A glutamate juts from a helix of the Orchidvirus HicA-like toxin, a negative charge right beside a patch of greasy side chains. The nanobody in this series was modelled against that mixed surface and varied by single substitutions, with each candidate compared against the best design so far, the incumbent. All the structures and binding effects here were computed, and none was measured.

The target: MANEPELVILTSSWEHRLKWEKIRSIAFAIGSDKDSGHSIYVTSHDGSDLTINVLTDLELVEKTIKYVHERRIPYQVRFKQ

The starting nanobody: EVQLVESGGGLVQPGGSLTLSCAASGSNYRIEIMAWYRQAPGKKRELVAGIFSGGVPFYMDSVKGRFTISRDNAKNSVYLQMNSLRAEDTAVYYCTAVAVNRVTGSAEPYWGQGTLVTVSS

The predicted pose of the binder on its target:
């Protein structure tokens, strides 16, 4: 949740907790067909990358974008090909 | 099925403004995202701006501050206000939507036929 010291992304398979201060940027990739899921790519200040598969949960994507925007983390949104 | 109808394209001088509109129609679908793509001659189609049903917008960098996307969920319509237009904004603009089938829960993309925007002296 965006109002905590950490960004919390709870998927059907896994809970991801990321300290806001460690996040350099985030990319949101929106699936564009019935077989594509949505993905959140987190790049940390130490250069590490994390890919979070959010399946078809567009509400989670939208909420996460809003929180990331409020925290002024650089982000981009794109549609998967 | 969802059908998308664009309007509002035309010829405008540099520095001018245009508003593009797109109305979605169809039954048994929830429109989760509406967006605009553009394609200039000889270029790849590129995302311009989009907006989620909850009102969260996103933009490509080159249009931030000049373009504003908005939507009217009651009319299933999206609007792109384009200000401070430049020659490089010349393109065919396509409305697109990601719609969730209310029966199956599957998300599917839909595309309009496009509307031409020409920015020229």
């Amino acid at each position: 949740m965006a109002n905590e010291p950490e960004l919390v992304i709870l998927t059907s398979s896994w809970e991801h907790r990321l300290k806001w201060e460690k996040i350099r940027s985030i990319a949101f990739a929106i699936g564009s067909d019935k077989d594509s899921g949505h993905s959140i790519y987190v790049t940390s200040h130490d250069g590490s990358d994390l890919t979070i598969n959010v399946l078809t949960d567009l509400e989670l994507v939208e909420k996460t974008i809003k929180y990331v925007h409020e925290r002024r983390i650089p982000y981009q949104v794109r549609f998967k090909q | 099925e969802v059908q998308l109808v664009e309007s509002g394209g035309g010829l405008v001088q540099p520095g001018g403004s245009l508003t593009l509109s797109c109305a979605a129609s169809g039954s048994n679908y929830r429109i989760e995202i509406m967006a605009w793509y553009r394609q200039a001659p000889g270029k790849k189609r590129e995302l311009v701006a989009g907006i989620f049903s909850g009102g969260v917008p996103f933009y490509m960098d080159s249009v931030k501050g000049r373009f504003t996307i908005s939507r009217d969920n009651a009319k299933n319509s999206v609007y792109l206000q384009m200000n401070s237009l430049r020659a490089e904004d010349t393109a065919v603009y396509y409305c697109t939507a990601v719609a969730v089938n209310r029966v199956t829960g599957s998300a599917e993309p839909y595309w309009g036929q496009g509307t031409l925007v020409t920015v020229s002296s």

Residues are numbered sequentially along each chain, without an antibody numbering scheme, which makes that glutamate target E62. At the start, the backbones of G54, G55 and V56 in the binder's CDR2 loop hydrogen-bonded to it, while binder F52 lay against target V61, E62 and I65. From CDR1, E32 and I33 rested on target L58. Binder I33, Y37, F58 and V98 gathered around F79 on a target strand, and P109 in CDR3 reached a target loop at S32.

The F52Y variant was one to drop, predicted to bind the target far worse. The binder's phenylalanine had nestled against the target helix, but with tyrosine there, no reliable binding arrangement emerged. The two differ only by a hydroxyl, so the largely nonpolar site may have lacked either the room or a hydrogen-bonding partner for it.

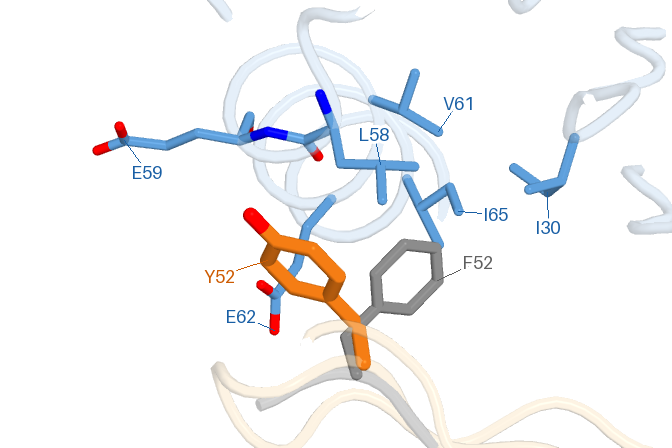
F52Y laid onto the earlier design's pose, with the old side chain in gray, the new one in orange and target I30, L58, E59, V61, E62 and I65 in blue. These views use one predicted model apiece and draw its polar contacts as dashes; some don't hold up in repeat predictions, and the text doesn't count them.

Introduced into the incumbent, A107S produced a gain in predicted binding. In CDR3, the alanine had only grazed D33 and K34 of the target loop. The serine settled against D33 and formed a backbone-to-backbone hydrogen bond with K34, while binder V98 picked up target S32. A small polar residue plausibly suited this charged loop, although the new bond did not use its hydroxyl. The substitution was carried forward.

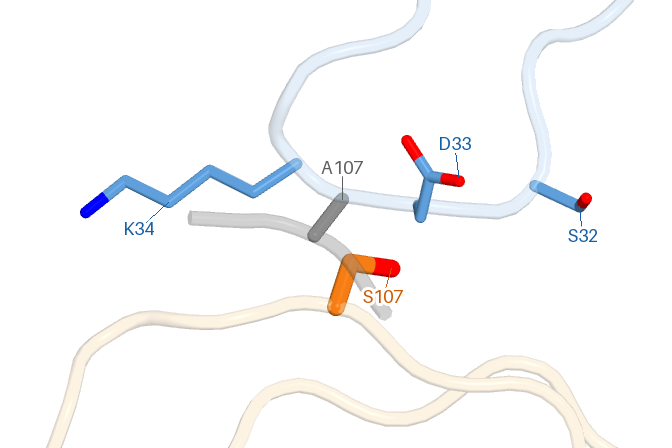
A107S beside target S32, D33 and K34.

With P57E, the complex was expected to form less readily. The CDR2 proline had brushed target I65 and Y75, and the glutamate kept only a faint touch on Y75. Elsewhere, binder P109 gained contact with target S32, but framework L47 came off target F79. Proline restricts the backbone, so its value may have been in holding the loop's shape.

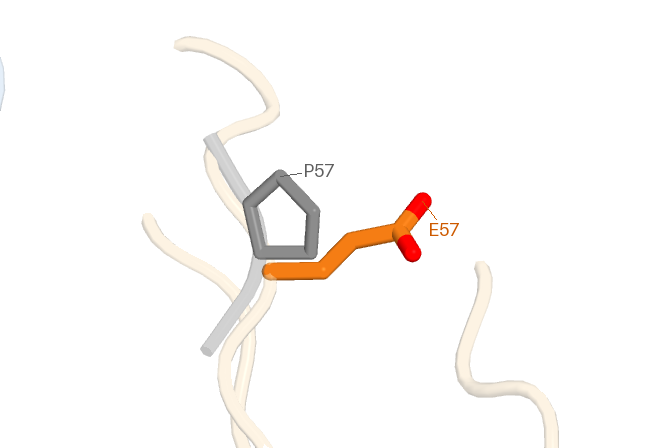
P57E, with no target residue near enough to be drawn.

For G55S, the computed affinity showed a decline from the incumbent. This CDR2 position hydrogen-bonded to target E62 through its backbone both before and after, so the contacts did not explain the loss. One possibility is that the loop needed a backbone bend that glycine adopts more easily than other residues.

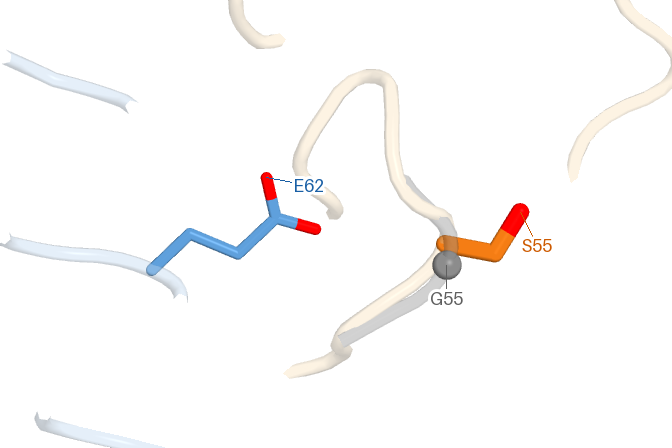
G55S next to target E62.

On G55Y, the predicted call was worse. The backbone bond from position 55 to target E62 gave way to a glancing contact, and neighbouring binder V56 lost its own bond to E62. At target S32, binder P109 replaced V98. Both a small and a large side chain had now fared poorly here, which fitted a preference for glycine itself.

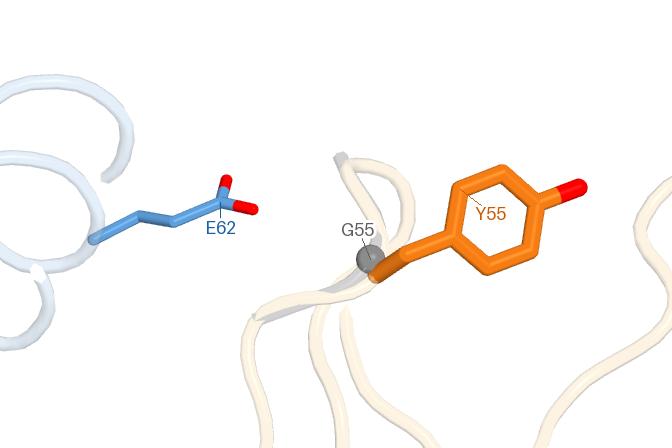
G55Y with target E62.

The S53T variant brought no gain and no loss in modelled binding. The CDR2 serine had been at the very edge of contact with target E62, and the threonine made no lasting contact with the target. With so little at stake in this pose, the extra methyl group apparently mattered little. The incumbent kept its serine.

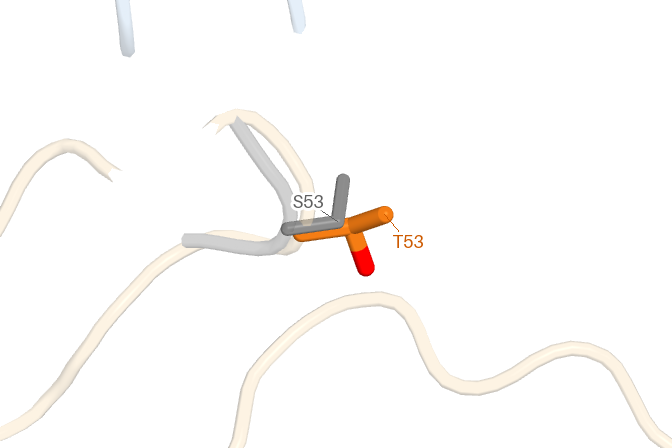
S53T, with no target residue within drawing distance.

Placed in the incumbent's CDR1, E32F produced a large loss in predicted binding. The glutamate had leaned on target L58; the phenylalanine reached both L58 and E62, and the nanobody shifted on the target. Binder F52 gained target V77, V56 gained H69, and the P57 backbone bonded to Y75. In exchange, binder I33, L47 and F52 lost target L58, F79 and I30, respectively. The bulky ring may have pushed the binder into a poorer fit that the new contacts could not repay.

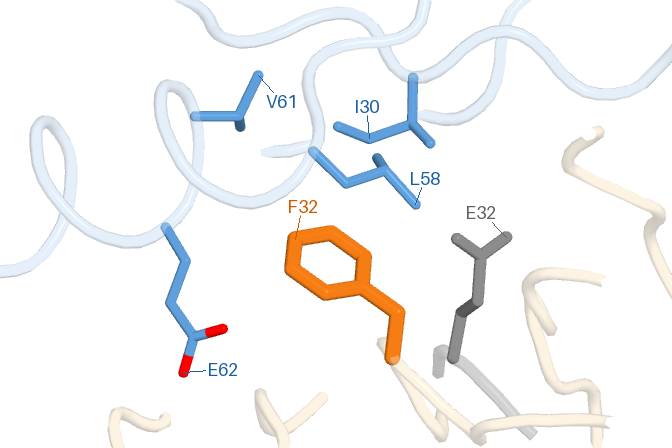
E32F among target I30, L58, V61 and E62.

When the binder took E32D, its complex was expected to form as readily as before. Aspartate rested on target L58 just as glutamate had. Shortening the side chain while keeping its negative charge seemed to change nothing that mattered, and the incumbent stayed.

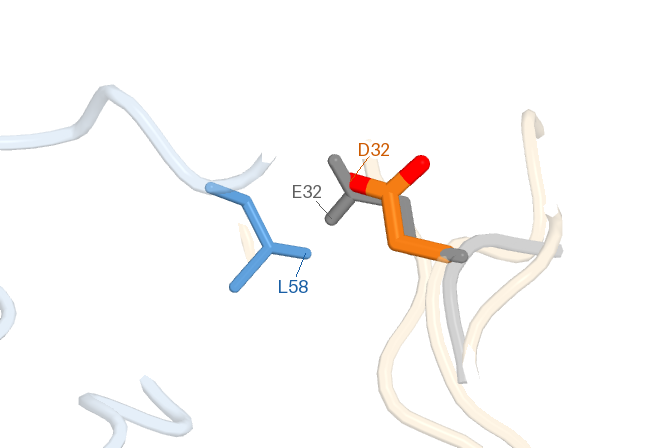
E32D against target L58.

For F52Y, now made in the design carrying S107, the computed affinity fell far below the incumbent's. Here binder F52 had been surrounded by target I30, L58, V61, E62 and I65, and the tyrosine candidate again could not be placed with confidence. Those mostly hydrophobic neighbours supported the idea that a hydroxyl was costly to bury.

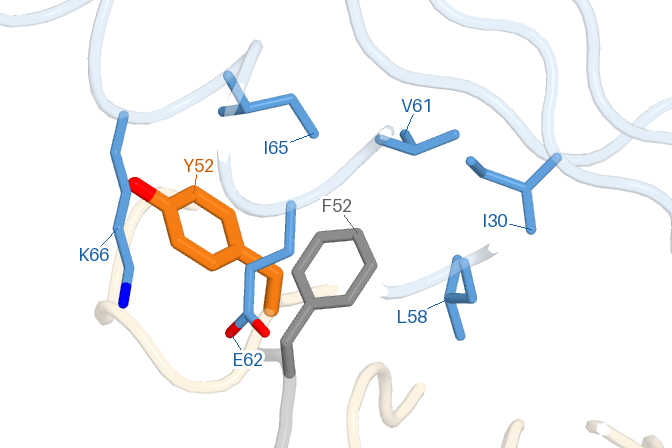
F52Y with target I30, L58, V61, E62, I65 and K66.

The call on G55E was weaker predicted binding. The glycine's backbone bond to target E62 disappeared, leaving the new glutamate only skimming that residue. Repulsion between the acids might have contributed, but uncharged serine and tyrosine had also lost ground, so giving up glycine was the likelier common cause.

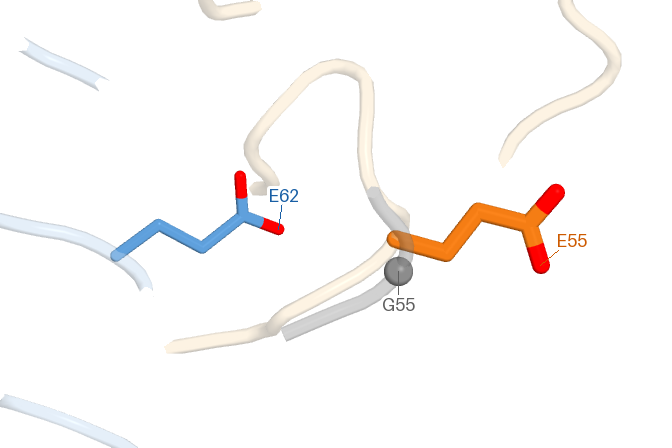
G55E near target E62.

The G54V variant was a keeper, predicted to bind the target better. In CDR2, the glycine's backbone bond to target E62 was traded for valine packing against K66, whose long hydrocarbon stem can suit a nonpolar partner. Binder F52 gained target V77 while leaving I30 and L58, and G55 lost its bond to E62. The new packing presumably outweighed these losses. This candidate became the incumbent, though it also pressed binder E32 against target E62, bringing like charges together.

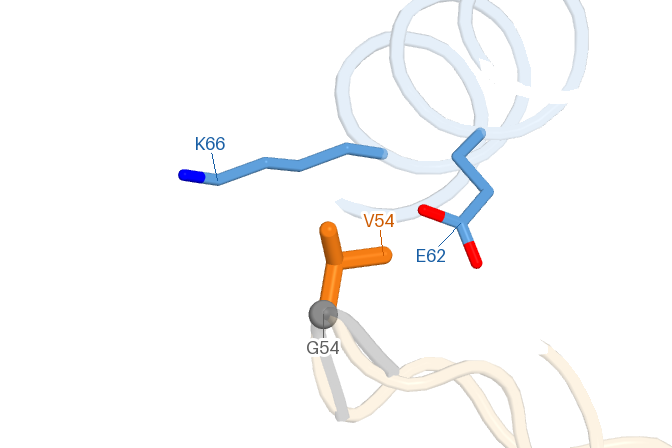
G54V with target E62 and K66, the old binder laid onto the new pose.

Introduced into that incumbent, E32H produced a gain in modelled binding. Where the glutamate had crowded target E62 with a negative charge, histidine hydrogen-bonded to it and lay against L58, E59 and E62. Nearby, binder R30 formed salt bridges with target E59 and E62, and the V54 backbone bonded to E62, although binder I33 left L58. Removing the acid probably let CDR1 sit more comfortably on this acidic stretch of helix. H32 was kept alongside V54 and S107.

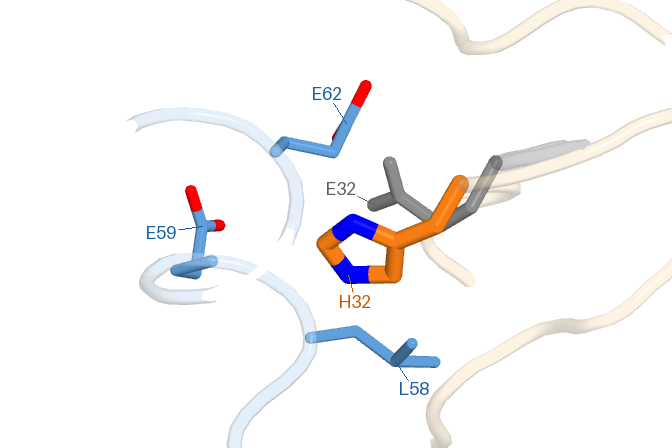
E32H facing target L58, E59 and E62.

With F52L, the complex was predicted to form far less readily. Leucine kept target E62 and I65 and added K66, but gave up the hydrophobic V61 and V77. Binder I33 gained contacts with target E62 and F58 with Y75, while the R30 salt bridge and V54 backbone bond to E62 vanished, as did the contact between L47 and target F79. Taken with tyrosine, this suggested that the site needed phenylalanine's shape as well as its nonpolar character.

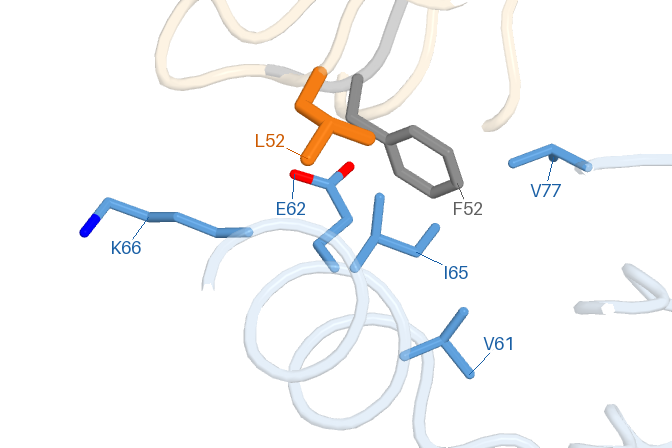
F52L among target V61, E62, I65, K66 and V77.

For V54H, the expected affinity marked a decline from the incumbent. Histidine still touched target E62 and K66, but the bond from the binder's backbone to E62 was replaced by one from the histidine to E62's backbone. Binder F52 also lost target V77. A compact nonpolar side chain seemed to fit here better than either a larger polar ring or glycine.

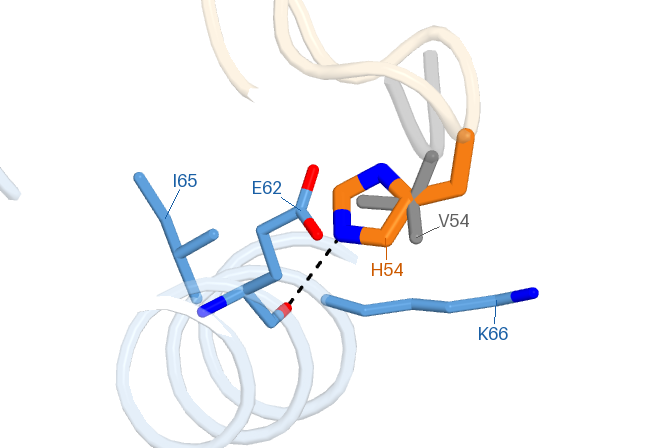
V54H beside target E62, I65 and K66.

On H32I, the predicted call was no difference. Isoleucine lay against target L58 and E62, without histidine's hydrogen bond or its contact with E59. Binder V98 gained target L58, and F52 lost V77. The tie suggested that histidine's advantage over glutamate came more from shedding the negative charge than from its hydrogen bond. Phenylalanine had shed that charge too, but it was bulkier and was tried before V54 was in place. H32 stayed.

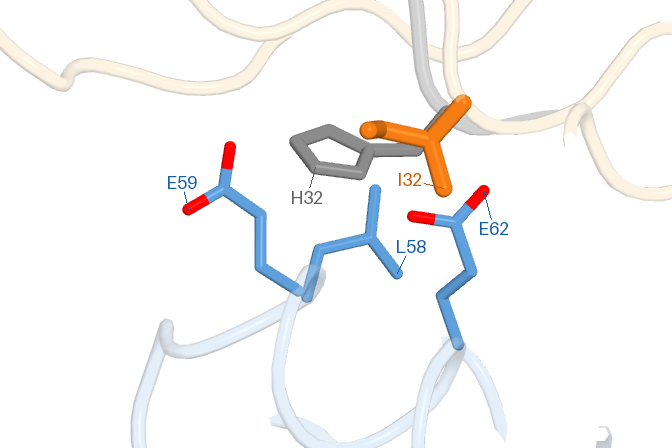
H32I with target L58, E59 and E62.

The S53N variant showed neither gain nor loss in computed binding. By this stage binder S53 was hydrogen-bonding to target E62 through both its backbone and its side chain. Asparagine kept only the backbone bond, which implied that the hydroxyl's contribution was dispensable. The incumbent was unchanged.

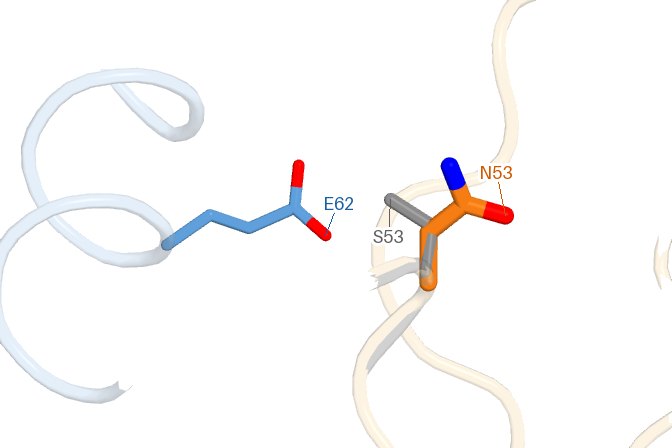
S53N next to target E62.

The best design overall carried E32H, G54V and A107S. It was predicted to bind far better than the starting nanobody, and its interface was modelled with confidence.

Its sequence: EVQLVESGGGLVQPGGSLTLSCAASGSNYRIHIMAWYRQAPGKKRELVAGIFSVGVPFYMDSVKGRFTISRDNAKNSVYLQMNSLRAEDTAVYYCTAVAVNRVTGSSEPYWGQGTLVTVSS

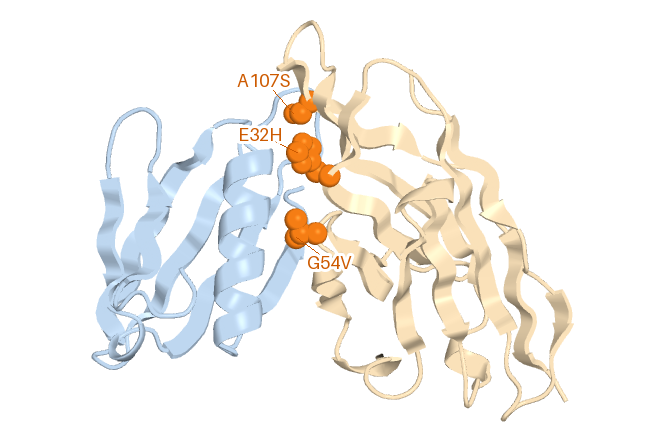
The whole final complex, with the target in pale blue, the binder in pale orange and the side chains changed by E32H, G54V and A107S as orange spheres.

What the predictions favored, above all, was phenylalanine at binder position 52, seated against target V61, E62, I65 and V77. Both tyrosine and leucine were heavily penalized there. Hydrophobic contacts surrounded it, with binder Y37, L47, F58 and V98 on target F79, I33 on target I30, and V56 on target I65, H69 and Y75, although those binder positions were never varied.

Around target E62, the predictions favored hydrogen-bond donors and the absence of a competing negative charge. In the final model, binder R30, H32, S53 and the V54 backbone all engaged that glutamate. Position 32 did best with histidine or isoleucine, while phenylalanine did badly in the one setting where it was tried. CDR2 was best served by a compact valine at 54 against target K66, glycine at 55 and proline at 57, with some freedom among small polar residues at 53. In CDR3, serine was preferred over alanine at 107, where it ended up bonding through its backbone to target D35, flanked by binder S106 on D35 and E108 on K34. For predicted binding, the things to avoid were altering the ring at 52, leaving an acid pressed against target E62, and replacing the glycine at 55 or the proline at 57, which appeared to give CDR2 its shape.